The target is an acyl carrier protein from an unclassified Kitasatospora, and the binder is an antibody Fv.

Target sequence: MSSHVHPDLAEILVTAFQVPTEEVRPTATLEELGLDSLAVIELADILAERLAVQVTEGELAAGSSLAAVSALLGDRTGAR

Starting design: VH: EVQLVESGGGLIQPGGSLRLSCAASGLSLRYYSIHWVRQAPGKGLEWVSVLYILGNTHYADSVKGRFTISRNNSKNTLYLQMNSLRAEDTAIYYCARSLTFALDSWGQGTLVTVSS VL: DIQMTQSPSSVSASVGDRVTITCRASQGISDYLAWYQQKPGKAPQLLIYAADSLESGVPPRFSGSGSGTDFTLTITSLQPEDFASYYCQQTLLEPPWTFGGGTKVEIK

Folding the sequences together gives this model.
Amino acid sequence: MSSHVHPDLAEILVTAFQVPTEEVRPTATLEELGLDSLAVIELADILAERLAVQVTEGELAAGSSLAAVSALLGDRTGAR
Amino acid sequence: EVQLVESGGGLIQPGGSLRLSCAASGLSLRYYSIHWVRQAPGKGLEWVSVLYILGNTHYADSVKGRFTISRNNSKNTLYLQMNSLRAEDTAIYYCARSLTFALDSWGQGTLVTVSS
Amino acid sequence: DIQMTQSPSSVSASVGDRVTITCRASQGISDYLAWYQQKPGKAPQLLIYAADSLESGVPPRFSGSGSGTDFTLTITSLQPEDFASYYCQQTLLEPPWTFGGGTKVEIK
């Protein structure tokens, strides 16, 4: 996995949203990976439960890059 | 505290069936990919199956078509239905949670012995 | 399927020794590699995830390195509680998540 994509985010994208491995790149956006607004809500829920962080749908906007989301997750405790 | 407890192992004849259970506490199984891993006596670890968060399943070739992984979210319990058992299925079976592409929490295992 | 070749299959060592265990993947797996410790009669326990990240509570004498196909677990000063079996596992995003054959670390 890329050093700029949070490993939990990468795992969830592949295992919950069936994103192909080769598409999990720091510059990819959630929209480009095929996540619509409902998928982003579900992603926020999974992240909040697994990482014990408060992550909102707005912070995970579909245009957000995986690097931006990863930085957000890294700023909050609960990343492994 | 995260705990996974397997049960349902035992002695069975070839061709028989068993259902293993993995009861979880300290986590909600619906938010994690959960795996079955087995270990034959005196041998190494062998990956068996996974249930993804949204319900997709995958199996090792050696068990495909014979084993079925499933869960009951209201009971927070994972299952492994094992049919058409063979002597080579004899092993301790572990359930394990995936976190950050690693199996970070394991149960203690349940022994399945397939012997005539 | 990705094959994981782990070596050595066993090593005899004394307390205080440096022990090095290697895994080689049959194809590139980036850093999708975990290391586990297993004591007799017990379930495996995670030591290292993502090739080089220590799991919480794991002593700093354990370290992982490598990327791509060649990976190493190092114990820099072997302690009595470290005599166990060790397994690598590739966790490249799509299953199967195959294990190496294991390494038994024994008292010399």

The site is largely helical, covering target residues between H6 and T21 and between I46 and L51. Numbering runs sequentially along each chain rather than following an antibody scheme. All structures and outcomes here are computed, and none has been confirmed by experiment. Each variant is compared with its parent, the best design so far.

## Variant 1

Q: Light-chain L92 has no steady target contact. How does L92G rate for binding?

A: Beneficial, by prediction, so this becomes the parent. The glycine backbone hydrogen-bonds to target T21, and light-chain Y32 also meets T21. Removing the side chain may let the loop settle closer.

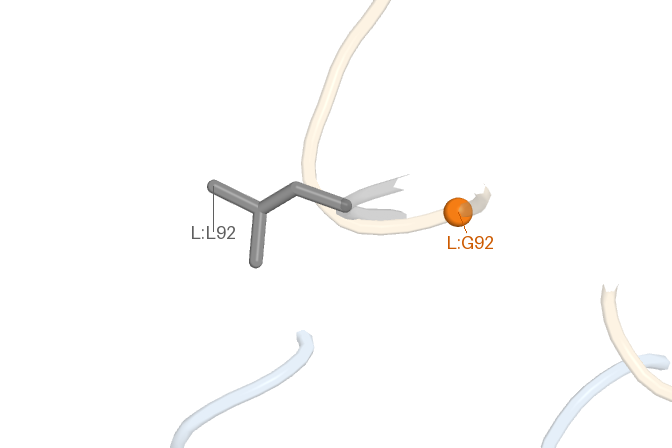
Light-chain L92G, with the old binder overlaid on the new pose and no target residue near enough to draw; close-ups show old side chains gray, new ones orange and target residues blue. These views use one predicted model apiece and draw its polar contacts as dashes; a bond that most other predictions lack is treated as absent in the text.

## Variant 2

Q: Heavy-chain S33 hydrogen-bonds to target T15. Claim: S33Y binds better. Agree or disagree?

A: Disagree; predicted binding is far worse. No reliable pose emerges, perhaps because the ring cannot fit.

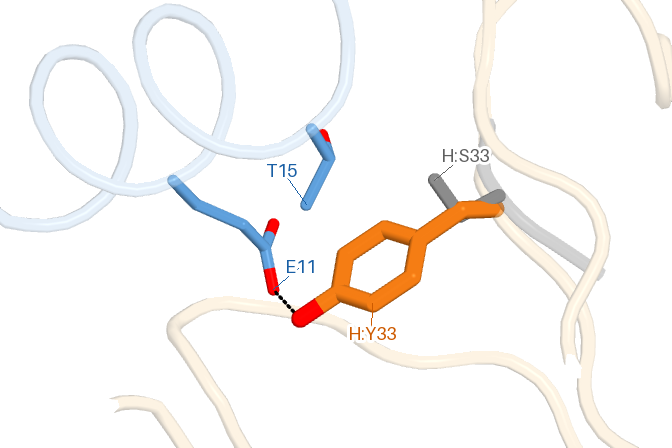
Heavy-chain S33Y with target E11 and T15.

## Variant 3

Q: Heavy-chain T100 contacts target P7, D8, E11 and R80. Should T100L go into affinity maturation?

A: Optional; predicted binding is about equal, and the parent stays. Leucine loses target R80 but keeps the rest, suggesting that contact is dispensable here.

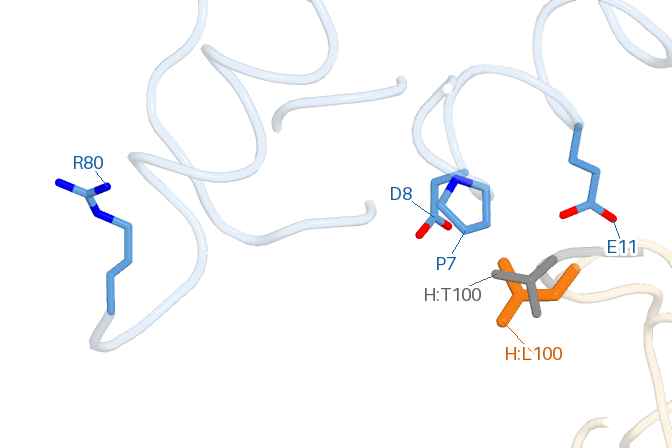
Heavy-chain T100L with target P7, D8, E11 and R80.

## Variant 4

Q: Heavy-chain Y32 rests against target R50, and heavy-chain L54 against target A16 and F17. How does Y32R+L54F change affinity?

A: Predicted affinity falls. Phenylalanine also reaches target E42 and I46, but arginine puts positive charge beside target R50. Repulsion may outweigh the added packing, though neither edit is isolated.

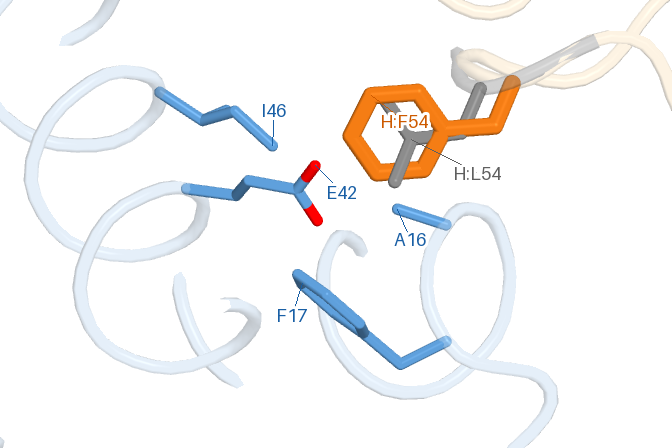
Heavy-chain L54F with target A16, F17, E42 and I46.

## Variant 5

Q: Heavy-chain H58 lacks a steady contact, and heavy-chain S98 hydrogen-bonds to target E11. H58Y+S98G: gain, loss, or wash?

A: A large predicted gain, and both edits carry forward. Tyrosine only grazes target Q18, glycine grazes target E11, and heavy-chain S33 now packs against target T15. These modest changes do not explain the gain.

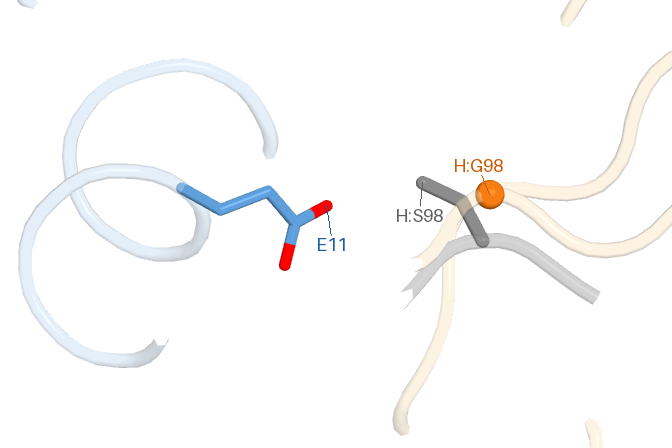
Heavy-chain S98G with target E11.

## Variant 6

Q: Heavy-chain L99 touches target A79 and R80, and heavy-chain T100 touches target P7, D8 and R80. L99G+T100D: good idea or bad?

A: Bad idea; predicted binding drops sharply. Glycine gives up leucine's packing, while aspartate bonds to the backbone of target D8 but sits near its negative charge. Either could hurt.

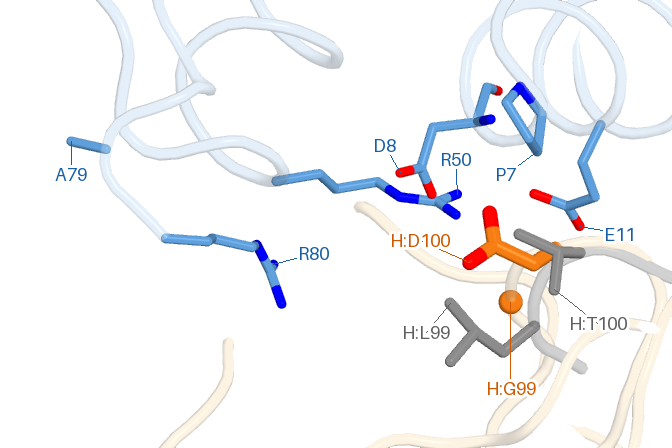
Heavy-chain L99G+T100D with target P7, D8, A79 and R80.

## Variant 7

Q: Heavy-chain Y32 lies against target R50, and heavy-chain G98 skims target E11. How does Y32W+G98S rate?

A: Harmful, by prediction. Serine regains its bond to target E11, and tryptophan stays on target R50. Nearby packing is rearranged, possibly by the larger ring.

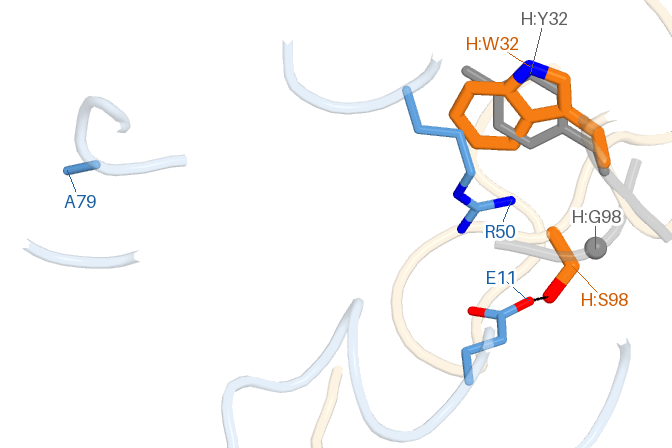
Heavy-chain Y32W+G98S with target E11, R50 and A79.

## Variant 8

Q: Heavy-chain Y32 meets target R50, and heavy-chain T100 meets target P7, D8 and R80. Claim: Y32W+T100N binds better. Agree or disagree?

A: Disagree; modelled binding is much weaker. Tryptophan keeps target R50, but asparagine makes only a backbone bond to target E11, and heavy-chain Y31 and I53 lose backbone bonds. The pair seems to unsettle several loops.

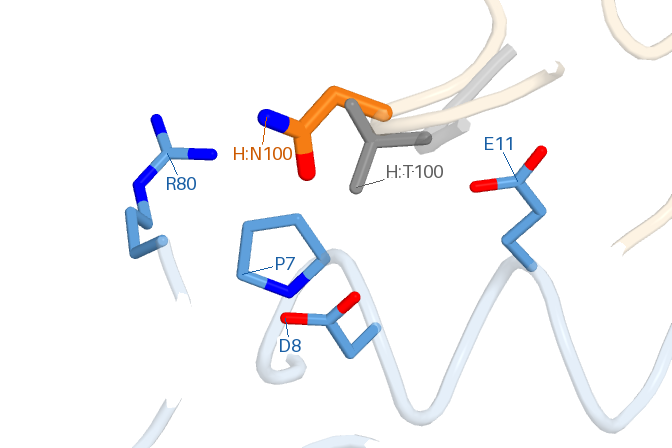
Heavy-chain T100N with target P7, D8, E11 and R80.

## Variant 9

Q: Heavy-chain Y32 and S33 touch target R50 and T15, respectively. Should Y32W+S33N go into affinity maturation?

A: No; it severely undermines predicted binding, leaving no dependable pose. Crowding is plausible, but either edit could be responsible.

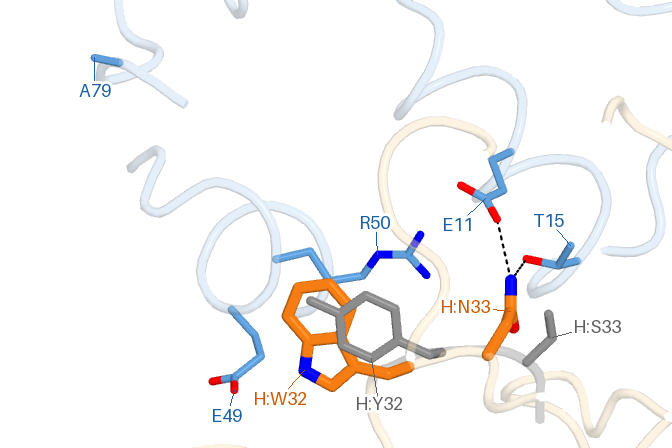
Heavy-chain Y32W+S33N with target E11, T15 and R50.

## Variant 10

Q: Heavy-chain G98 skims target E11, and heavy-chain T100 contacts target P7, D8 and R80. How does G98S+T100N change affinity?

A: Predicted affinity rises, making this the parent. The pose shifts: serine bonds to target E11, while asparagine rests on target P7 and hydrogen-bonds with D8 and E11. Each edit fares poorly alongside heavy-chain Y32W, so they may need each other, or tryptophan may cause those losses.

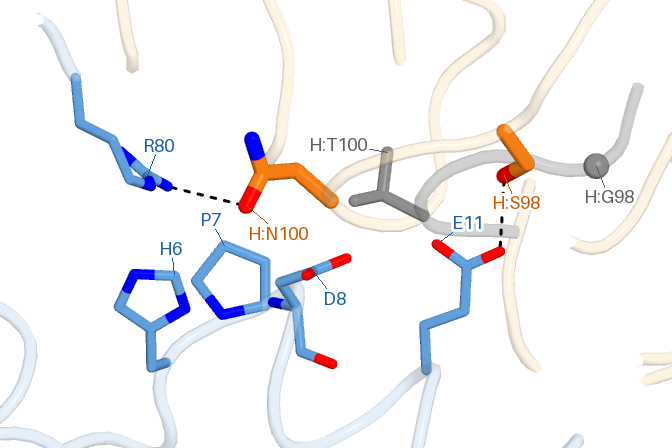
Heavy-chain G98S+T100N with target P7, D8 and E11.

## Variant 11

Q: Heavy-chain L99 sits against target D8 and R50. L99Y: gain, loss, or wash?

A: A large predicted loss. Tyrosine adds target L51, but light-chain contacts with target P7 and T21 are lost. Its bulk may tilt the light chain away.

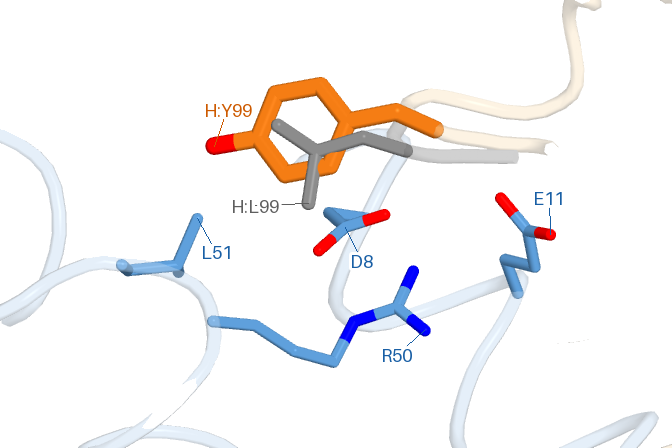
Heavy-chain L99Y with target D8, R50 and L51.

## Variant 12

Q: Heavy-chain N100 touches target P7 and bonds with D8 and E11. N100L: good idea or bad?

A: Bad idea; predicted binding drops steeply. Leucine packs against target P7, D8 and R80 but loses the hydrogen bonds to D8. Since leucine matches threonine in variant 3, this parent probably depends more on those bonds.

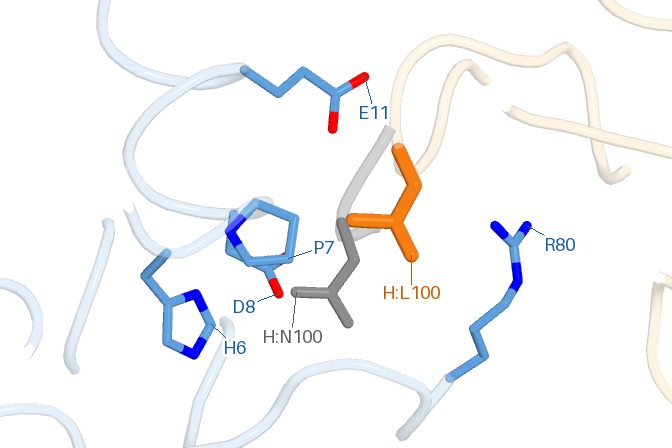
Heavy-chain N100L with target P7, D8, E11 and R80.

## Variant 13

Q: Heavy-chain Y31 contacts target I46, E49 and R50, and heavy-chain I53 contacts target T15 and A16. How does Y31R+I53T rate?

A: Very harmful, by prediction, with no trustworthy pose. Replacing two packing side chains with more polar ones may remove too much hydrophobic contact.

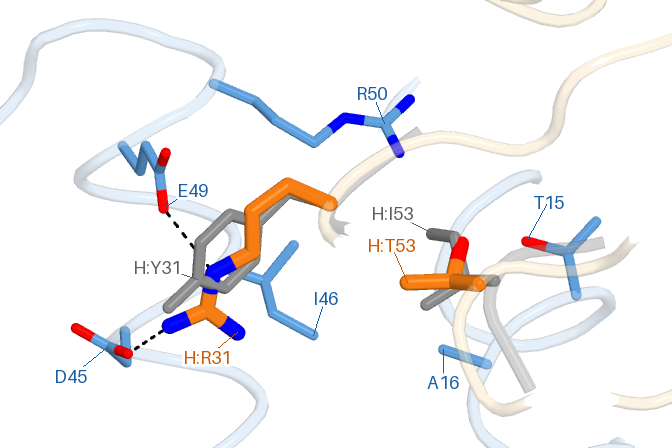
Heavy-chain Y31R+I53T with target T15, A16, I46 and E49.

## Variant 14

Q: The heavy-chain N100 side chain bonds to the backbone of target D8. Claim: N100K binds better. Agree or disagree?

A: Disagree; computed binding is far worse. Lysine keeps target P7 and E11 but forms no salt bridge and loses D8. Hydrogen-bond geometry apparently matters more here than opposite charge.

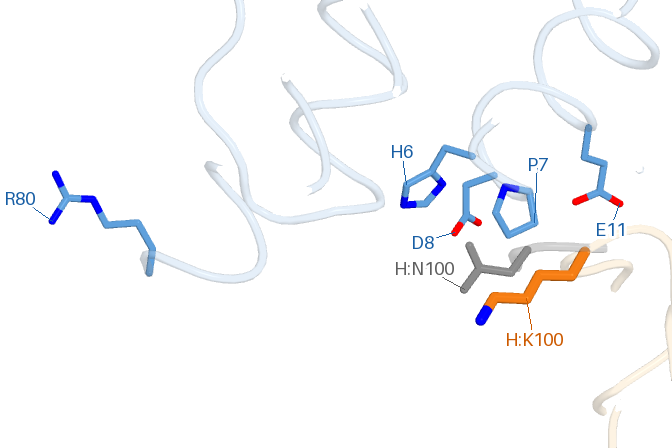
Heavy-chain N100K with target P7, D8 and E11.

## Variant 15

Q: Heavy-chain F101 lies across target A10, E11 and V14. Should F101E go into affinity maturation?

A: No; predicted binding suffers greatly, and the pose is uncertain. Glutamate likely sacrifices hydrophobic packing while repelling target E11.

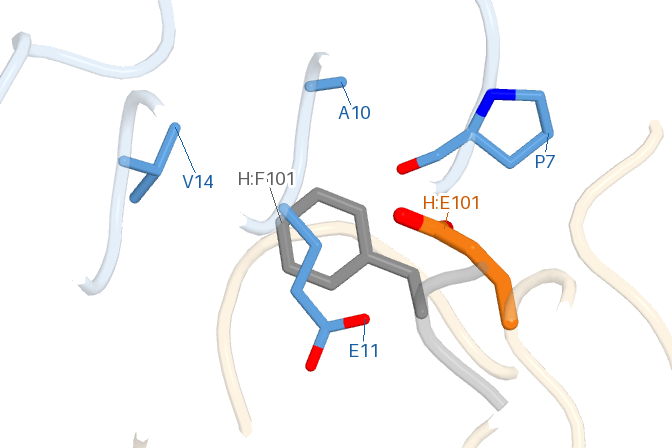
Heavy-chain F101E with target A10, E11 and V14.

## Variant 16

Q: Heavy-chain S33 brushes target E11, T15 and R50, and heavy-chain I53 covers target T15 and A16. How does S33Q+I53S change affinity?

A: Predicted affinity falls sharply, with no convincing pose. Glutamine may crowd the interface, while serine may leave a gap.

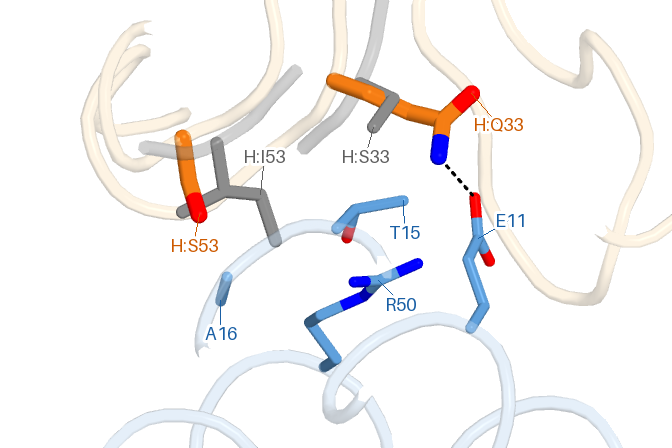
Heavy-chain S33Q+I53S with target E11, T15, A16 and R50.

## Variant 17

Q: Light-chain Y49, in the framework, touches target P7, and the light-chain G92 backbone bonds to target T21. Y49D+G92L: gain, loss, or wash?

A: A large predicted loss. Aspartate finds no steady partner, and leucine hardly reaches target T21. Both probably contribute, despite a new salt bridge between heavy-chain R30 and target D45.

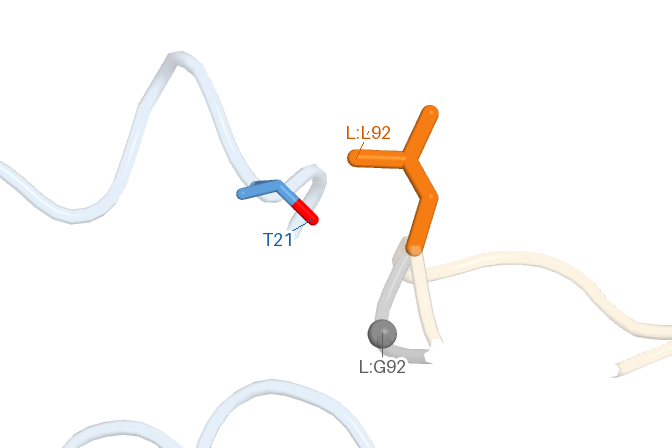
Light-chain G92L with target T21, the old binder overlaid on the new pose.

## The resulting design

Variant 10 is the best overall, with far better predicted binding than the start. It carries light-chain L92G and heavy-chain H58Y+T100N; heavy-chain position 98 is back to serine.

Final sequence: VH: EVQLVESGGGLIQPGGSLRLSCAASGLSLRYYSIHWVRQAPGKGLEWVSVLYILGNTYYADSVKGRFTISRNNSKNTLYLQMNSLRAEDTAIYYCARSLNFALDSWGQGTLVTVSS VL: DIQMTQSPSSVSASVGDRVTITCRASQGISDYLAWYQQKPGKAPQLLIYAADSLESGVPPRFSGSGSGTDFTLTITSLQPEDFASYYCQQTGLEPPWTFGGGTKVEIK

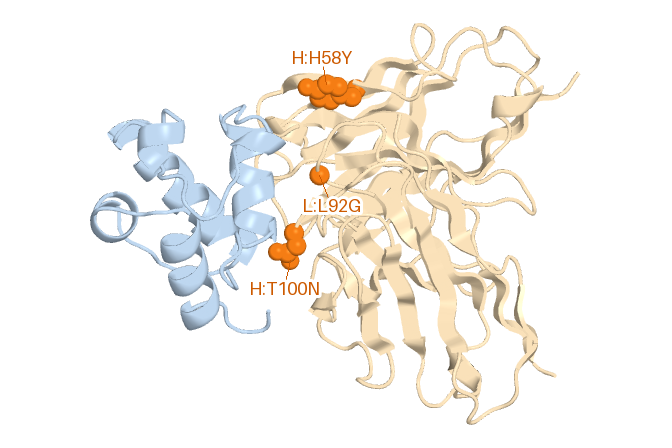
The final complex, with the target pale blue, the binder pale orange and side chains that differ from the start as orange spheres.

The predictions favor a third heavy-chain loop fitted closely to the target helix from P7 to V14: S98 and N100 together for short polar bonds, L99 for packing without a ring's bulk, and F101 for aromatic cover. Heavy-chain Y31 and Y32 supply rings for target I46, E49 and R50, while hydrophobic heavy-chain I53 and L54 cover target A16 and bond to the T15 backbone. Heavy-chain Y58 is retained, though its own contribution is unknown. Light-chain Y49 offers a ring to target P7, and glycine suits light-chain position 92 beside target T21.

The predictions argue against enlarging heavy-chain S33, replacing packing residues with polar ones, and placing like charges beside target D8, E11 or R50. Heavy-chain Y32W is also suspect, although this warning, like several others, rests on paired edits.